# Substitutions in a nanobody modelled against RefZ

The starting design was a 123-residue nanobody set against a largely helical surface of RefZ, the forespore capture DNA-binding protein of Bacillales. All structures and binding outcomes here were computed predictions, not measurements.

Target sequence: MKQERDTVSKRSVIQAAIQLFNNKGFHGTSVRDIASKAEVNVALISYYFNGKKGLAEFLMTSFLEGYVKEIEAAYQQLEGHSAKTCLIDAIERVMEYQYLNRQLARFVHREITFDSVLVREIMTTYLAKEKYYFTRILEVGFARKEFRPQPIDYIVMQMKGMLSMPFLHPQYILEVHHIQPNERYFIEKYNKQLYQWIQLTVCKEKKWDERPLVMNG

Starting nanobody: QVQLQESGGGLVQPGGSLRLSCAASGFTINDYAMSWVRQAPGEGREWVSDIIAETSLTFYADSVKGRFTIARDNVKNTLYLLMDSLKSDDTAVYYCARNDSDYILLVDELKHWGQGTQVTVSS

Co-folded model of the target and the binder:
């Protein structure tokens, strides 16, 4: 009874924060806004999370840990699969992860554009791992003659932009392109274009590879 | 019309494992916070686990933490509870429930339930 009430309050604070941070951003959201939406006493936010900053840190860390694990899972398959297959798998995993976590994805991608001590510490740790895994896949693919020799840092930067775009800019997609960015059909179509970009830009072109690639979607 | 249907319960020995399923219809499970709740004979309902809407964030009661895992399969529109290291104390009817509010409701406030599936842990 008391344990249930305490855990419900903590979970309600988390749910309210996700919605408010997604809609109004970190700076546009007050602790009082979160408490009101969660229907809890403001003091409970300090109790569970050490305030708004601790809550944002919890949410960002939770999202980024899962995000990096999806890339790592694809990276670990290099022993048994081509680097091209692993790269496409990493992209597919990351896009699906963000789609299923889209309120956190938008919050995180937006917040890493600001300069703060919290953001620098969290982002540098997790984005360094993201860079590491993509760099390793690209290096292995180059060594195996699958990929063109290209400046890896710039390829990773371009990929980062393309992987984050649908989740950072949903209003641009809706209002300018008149496409529903939350629909799975959109993500599937976007991913197909991204795979084509990989094939044309990253993969070594000797002949168009006509062997069946499982094209979902 | 919202419907939830639990399955996968049964009789198992202590230390065993079960996977419970909750098939959802009439709504998309990723859009709502979803819960597992259990009721032992002669006792009130006890919250077991949540997964938060549109996230992979999960929470567990202390009594099940480290042994149970809540998961969604959004293709099948199904909620799962993977139960490992089962104990006699885990014997209960297990229900899945949908949270209809902007905040997490107490067990007694939840309105959309399945019919439950019986889990019996007996030596």
């Amino acid at each position: 009874m008391k344990q249930e009430r305490d855990t419900v309050s903590k979970r309600s604070v988390i749910q309210a924060a996700i919605q408010l941070f997604n809609n109004k951003g970190f700076h546009g959201t007050s602790v009082r806004d979160i408490a009101s939406k969660a229907e809890v006493n403001v003091a409970l936010i300090s109790y569970y999370f050490n305030g708004k900053k601790g809550l944002a840190e919890f949410l960002m860390t939770s999202f980024l840990e899962g995000y990096v694990k999806e890339i790592e899972a694809a990276y670990q398959q290099l022993e048994g699969h081509s680097a091209k297959t692993c790269l496409i798998d990493a992209i597919e995993r990351v896009m699906e992860y963000q789609y299923l976590n889209r309120q956190l994805a938008r919050f995180v991608h937006r917040e890493i554009t600001f300069d703060s001590v919290l953001v620098r510490e969290i982002m540098t740790t997790y984005l360094a791992k993201e860079k590491y895994y993509f760099t390793r896949i690209l290096e292995v693919g180059f060594a195996r003659k699958e990929f063109r020799p290209q400046p890896i840092d710039y390829i990773v930067m371009q990929m980062k932009g393309m992987l984050s775009m649908p989740f950072l800019h949903p209003q641009y997609i809706l209002e300018v392109h008149h496409i529903q960015p939350n629909e799975r059909y959109f993500i599937e179509k976007y991913n197909k274009q991204l795979y084509q970009w990989i094939q044309l830009t990253v993969c070594k072109e000797k002949k168009w590879d006509e062997r069946p690639l499982v094209m979902n979607g | 019309q919202v419907q939830l249907q639990e399955s996968g319960g049964g009789l198992v020995q202590p230390g065993g494992s079960l996977r419970l399923s909750c098939a959802a219809s009439g709504f998309t499970i990723n859009d709502y916070a979803m819960s597992w709740v259990r009721q032992a004979p002669g006792e009130g309902r006890e919250w077991v686990s949540d997964i938060i809407a549109e996230t992979s964030l999960t929470f567990y009661a202390d009594s099940v933490k480290g042994r149970f895992t809540i998961a969604r399969d959004n293709v099948k529109n199904t909620l799962y509870l993977l139960m490992d290291s089962l104990k006699s104390d885990d014997t209960a009817v297990y229900y899945c429930a949908r949270n209809d509010s902007d905040y997490i409701l107490l067990v007694d406030e939840l309105k959309h339930w399945g019919q439950g599936t019986q889990v019996t842990v007996s030596s």

Numbering is sequential along each chain, not by an antibody scheme. CDR2 lay against target R11, I14 and N101 to L104, while CDR3 reached from the target's N-terminal helix to K37, A38 and E39.

## 1. I104F

I104F left predicted affinity about the same. Phenylalanine kept the backbone hydrogen bond to target S12 and the packing against R11, but exchanged V8 for Q15, apparently an even trade. The starting design remained the current lead.

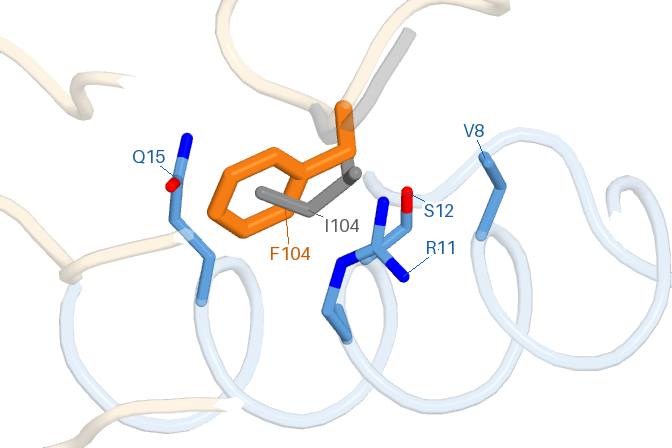
I104F, with the old side chain gray, the new one orange and target V8, R11, S12 and Q15 blue. Here and below, any dashes link polar atoms that lie close in one sampled model; the text goes by what most predictions agree on, which may be fewer bonds.

## 2. D50Y

With D50Y, predicted affinity fell sharply. Binder D50 had formed a salt bridge with target R11, which a bulky, neutral ring cannot replace. That loss is a plausible cause, although the variant could not be placed reliably.

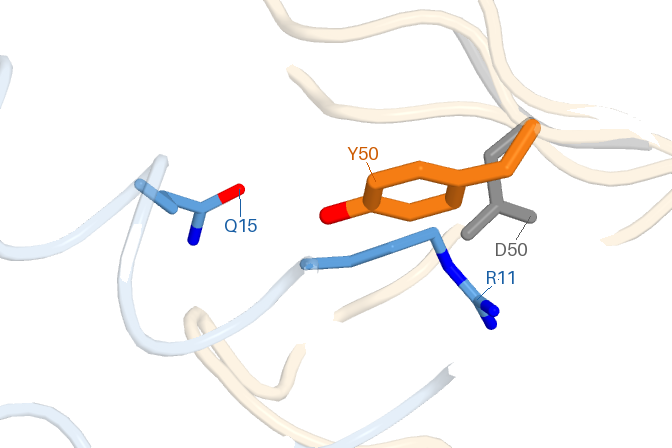
D50Y laid onto the earlier pose, beside target R11 and Q15.

## 3. E54H/L106P

E54H/L106P caused a large fall in predicted affinity. Binder E54 had paired with target R102 and hydrogen-bonded to Q103, while binder L106 had rested against target E4, R5 and V8. No dependable pose emerged, and either the lost charge or proline's backbone constraint could be responsible.

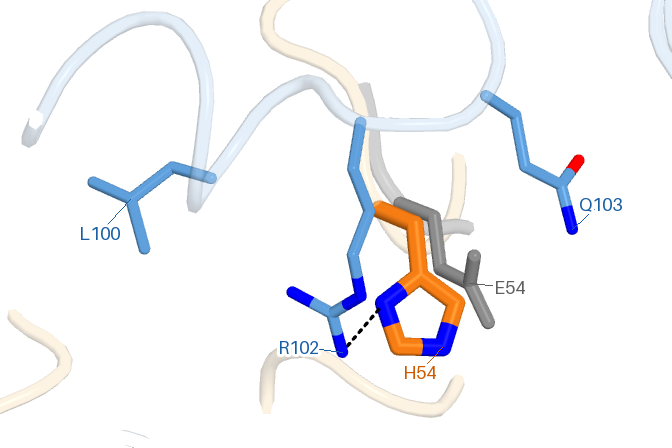
E54H with target L100, R102 and Q103.

## 4. S56T

Predicted affinity rose greatly with S56T, which became the current lead. Threonine kept both hydrogen bonds to target N101 and added packing against L100 and N101, probably through its extra methyl group. Elsewhere, binder I52 and S101 gained contacts with target Q15, while CDR3 loosened at target E4 and R5.

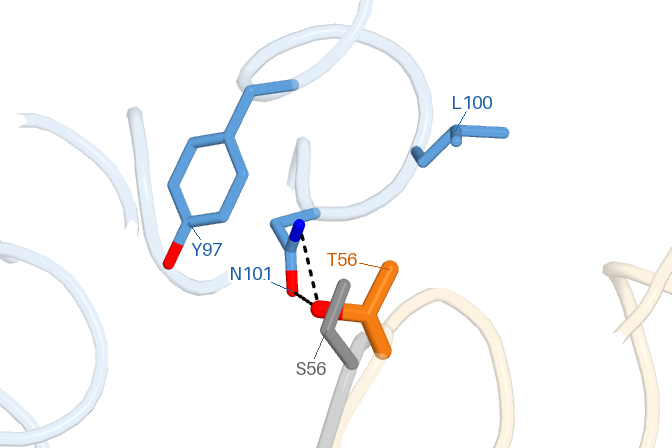
S56T with target Y97, L100 and N101.

## 5. A33T/Y103R

A33T/Y103R raised predicted affinity and was carried forward. Binder T33 hydrogen-bonded to target Q15, which alanine had only grazed. Binder R103 preserved the packing against target A38 and E39 and added a salt bridge to E39. Either substitution, or both, may have helped.

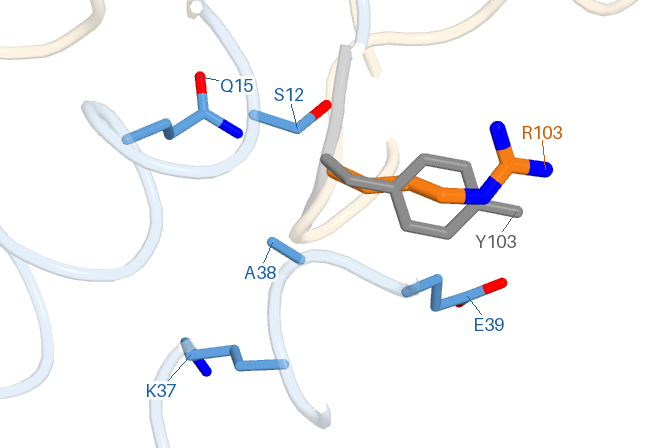
Y103R with target K37, A38 and E39.

## 6. E54G

Predicted affinity rose with E54G, giving a new current lead. Glycine gave up the salt bridge to target R102 and the side-chain contacts with Q103, but its backbone now hydrogen-bonded to the backbone of Q103 as well as R102. Its flexibility may have let the main chains fit more closely.

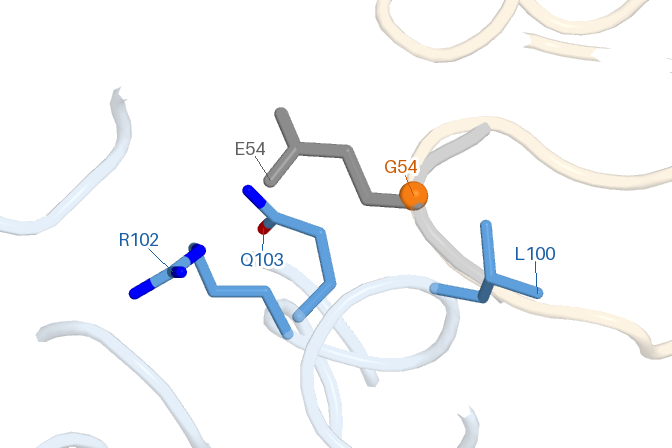
E54G with target L100, R102 and Q103.

## 7. N99Y

N99Y lowered predicted affinity and was dropped. Asparagine had only brushed target Q15, and tyrosine only brushed R11. Binder R103 lost its packing against target A38, but the contacts offer no clear explanation.

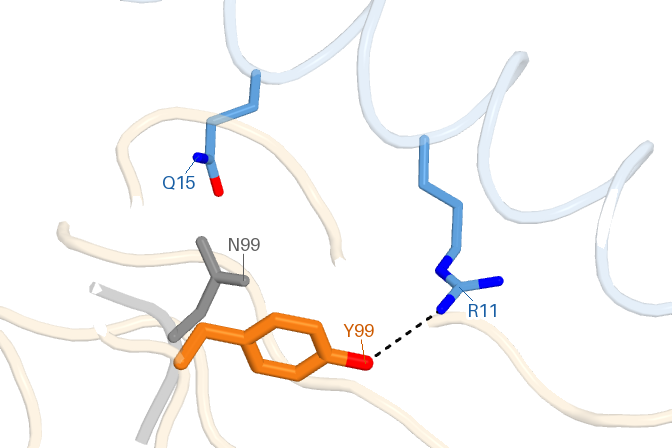
N99Y with target R11 and Q15.

## 8. F59L/R103D

Predicted affinity fell steeply with F59L/R103D. The binder's new leucine still packed against target R11 and I14. Binder D103 formed a salt bridge with target K37, but put negative charge beside E39, arginine's former partner. Repulsion is a likely contributor, though this pair did not separate the two substitutions.

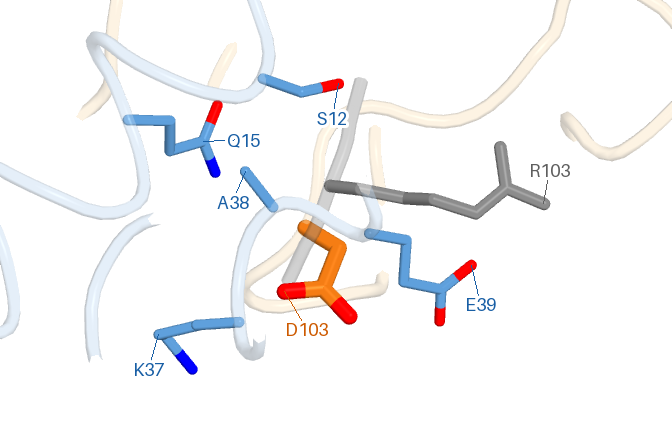
R103D with target K37, A38 and E39.

## 9. T56Y

T56Y brought a fall in predicted affinity. The ring added packing against target Y97 and L100, but the side-chain hydrogen bond to N101 disappeared. A small hydroxyl-bearing residue seems to suit this site better than broader contact does.

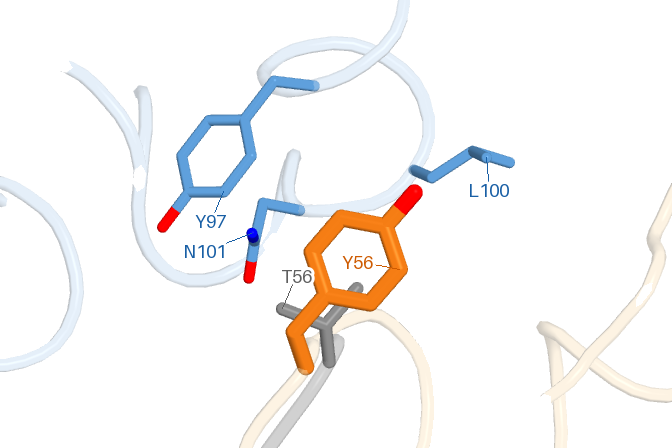
T56Y with target Y97, L100 and N101.

## 10. T33N/V107E

For T33N/V107E, predicted affinity was far below that of the current lead. Binder N33 still hydrogen-bonded to target Q15. Binder E107 lost valine's packing and backbone hydrogen bond with target E4 and scarcely reached M1. A carboxylate may be unwelcome near acidic E4, but neither substitution was tested alone.

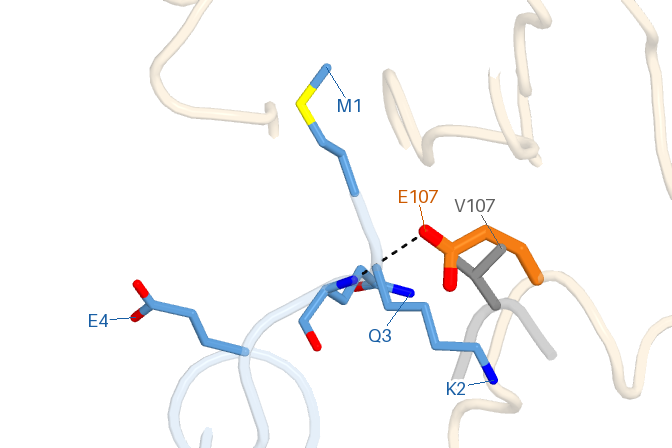
V107E with target M1, K2, Q3 and E4.

## 11. D102T/I104T

D102T/I104T sharply reduced predicted affinity. Binder T102 lost the salt bridge to target K37 and the backbone hydrogen bond to Q15. Binder T104 hydrogen-bonded to target R11 and Q15 in place of packing against V8, R11 and S12. The new polar contacts apparently did not make up for the combined losses.

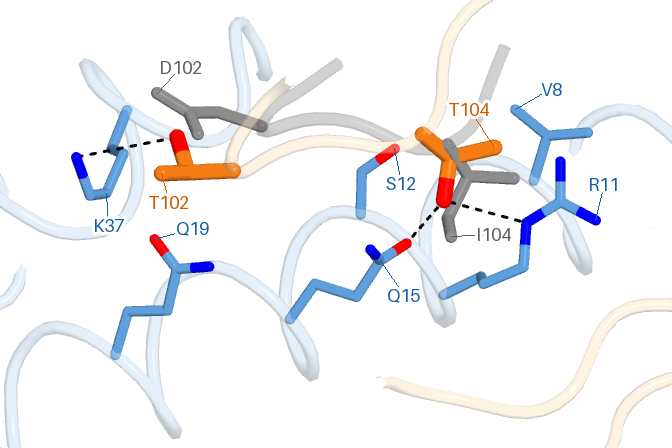
D102T/I104T with target V8, R11, S12, Q15 and K37.

## 12. D102E/I104G

A large fall in predicted affinity followed D102E/I104G. Binder E102 retained the salt bridge to target K37 but not the backbone bond to Q15. Binder G104 kept its backbone bond to target S12 but none of isoleucine's packing. Preserving the charge pair was thus not enough in this combination.

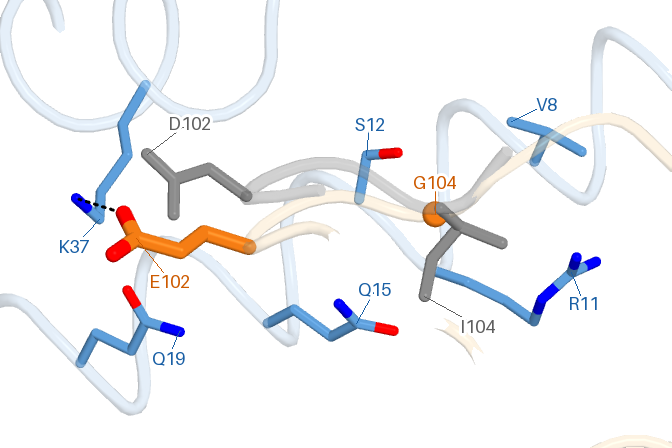
D102E/I104G with target V8, S12, Q15, Q19 and K37.

## 13. S101I/L105F

Predicted affinity fell with S101I/L105F. The backbone hydrogen bond from binder position 101 moved from target Q15 to Q19, while binder position 105 stayed at the fringe of target V8. Neighbouring CDR3 residues lost packing against target S12, K37 and A38, suggesting a shifted loop.

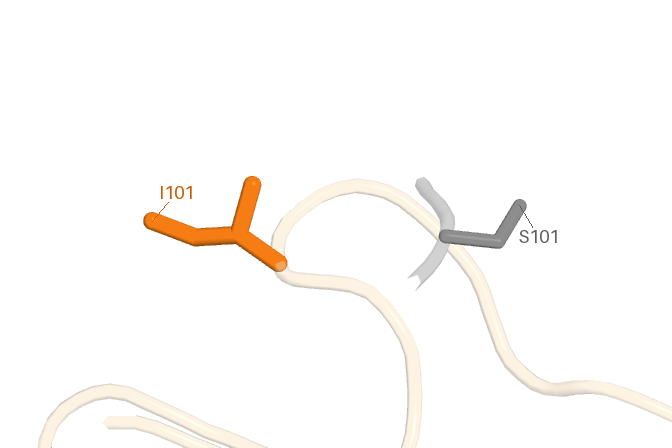
S101I, with the old binder laid onto the new pose.

## 14. R103D

R103D alone made predicted affinity fall sharply. Aspartate lost the packing against target A38 and E39 and the salt bridge to E39, and binder I104 lost contacts with target V8 and S12. The charge reversal probably unsettled the loop, and could by itself account for a fall like that of design 8.

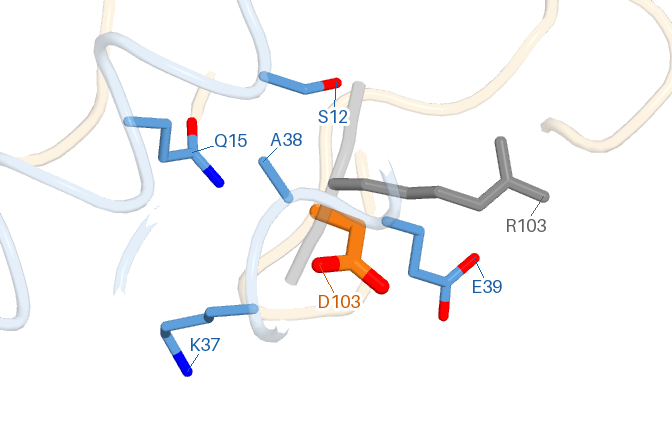
R103D with target S12, Q15, K37, A38 and E39.

## 15. G54N

With G54N, predicted affinity fell. Asparagine hydrogen-bonded to target R102, but the main-chain pairing with R102 and Q103 was gone. Together with design 6, this suggests that backbone fit matters more here than side-chain contacts.

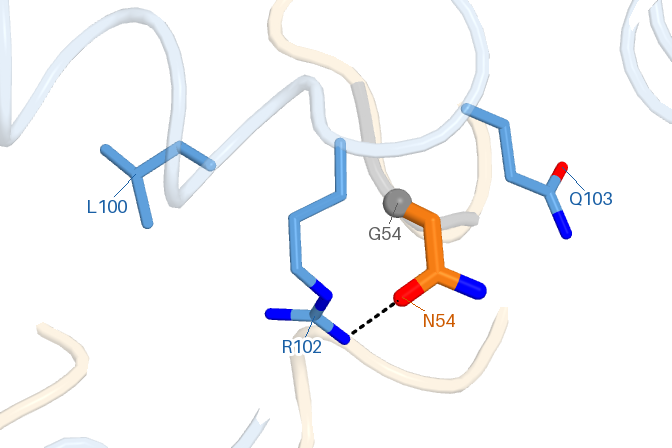
G54N with target L100, R102 and Q103.

## 16. T56I/L57H

T56I/L57H greatly lowered predicted affinity. Binder I56 gained packing against target Y97 but, lacking a hydroxyl, lost the side-chain hydrogen bond to N101. Binder H57 left target L104 for F58 and L59, a hydrophobic patch that may suit a polar ring poorly. The share of each substitution is unknown.

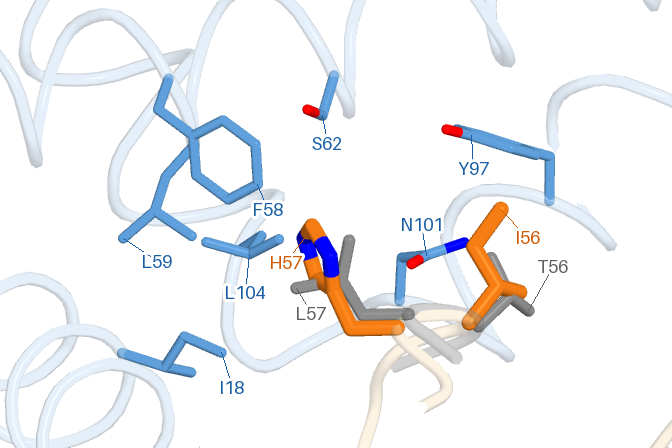
T56I/L57H with target F58, L59, Y97, N101 and L104.

## 17. R103W

Predicted affinity declined with R103W. Tryptophan packed against target A38 and E39, as the original tyrosine had, but could not form the salt bridge. The fall was milder than with aspartate, consistent with both packing and positive charge being useful here.

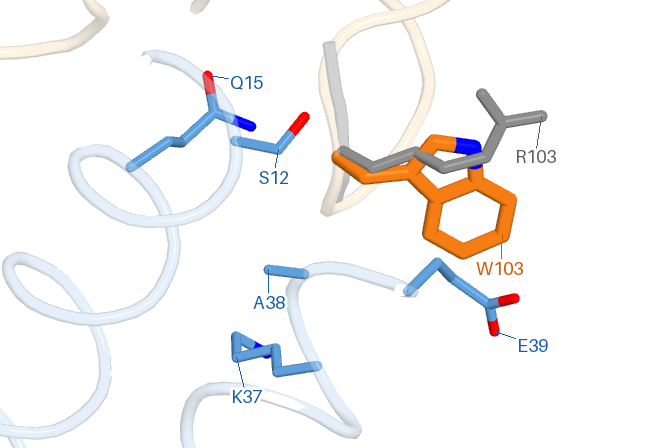
R103W with target K37, A38 and E39.

## 18. I52S/T55I

I52S/T55I produced a steep fall in predicted affinity. Binder position 52 had only marginal target contact before and after. Binder I55 still met target I18, but exchanged L104 for N101 and lost the main-chain bond to L100. Binder G54 also lost its bond to target Q103, so the pair may have distorted CDR2.

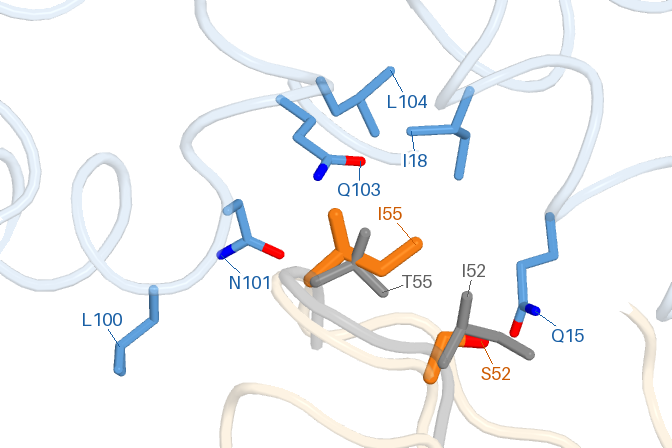
I52S/T55I with target Q15, I18, L100, N101, Q103 and L104.

## What the predictions favor

The best design was design 6, carrying A33T/E54G/S56T/Y103R. Its interface was modelled with confidence, and its predicted affinity was far above that of the start.

Final nanobody: QVQLQESGGGLVQPGGSLRLSCAASGFTINDYTMSWVRQAPGEGREWVSDIIAGTTLTFYADSVKGRFTIARDNVKNTLYLLMDSLKSDDTAVYYCARNDSDRILLVDELKHWGQGTQVTVSS

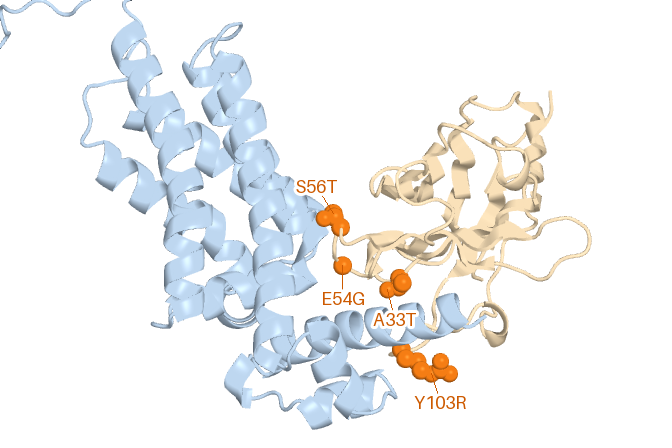
The final complex, with the target pale blue, the binder pale orange and the side chains that differ from the start as orange spheres.

In CDR2, the predictions favor a compact loop that pairs with the backbone of target L100, R102 and Q103. Glycine at binder position 54 and threonine at 56, which offers target N101 both a hydroxyl and a methyl group, were each supported by single substitutions. Support for binder T55 and L57 against target L104 came only from paired changes.

Elsewhere, they favor complementary charges: binder D50 at target R11, binder R103 at target E39 and, less certainly, binder D102 at target K37. Paired changes also suggest keeping a hydrogen-bonding residue at binder position 33, facing target Q15, and hydrophobic side chains at binder positions 104, 106 and 107 along the target's N-terminal helix.

On the binder, the predictions argue against negative charge at position 103, tyrosine at 50 or 99, and larger residues in place of G54 or T56, even when they add contacts.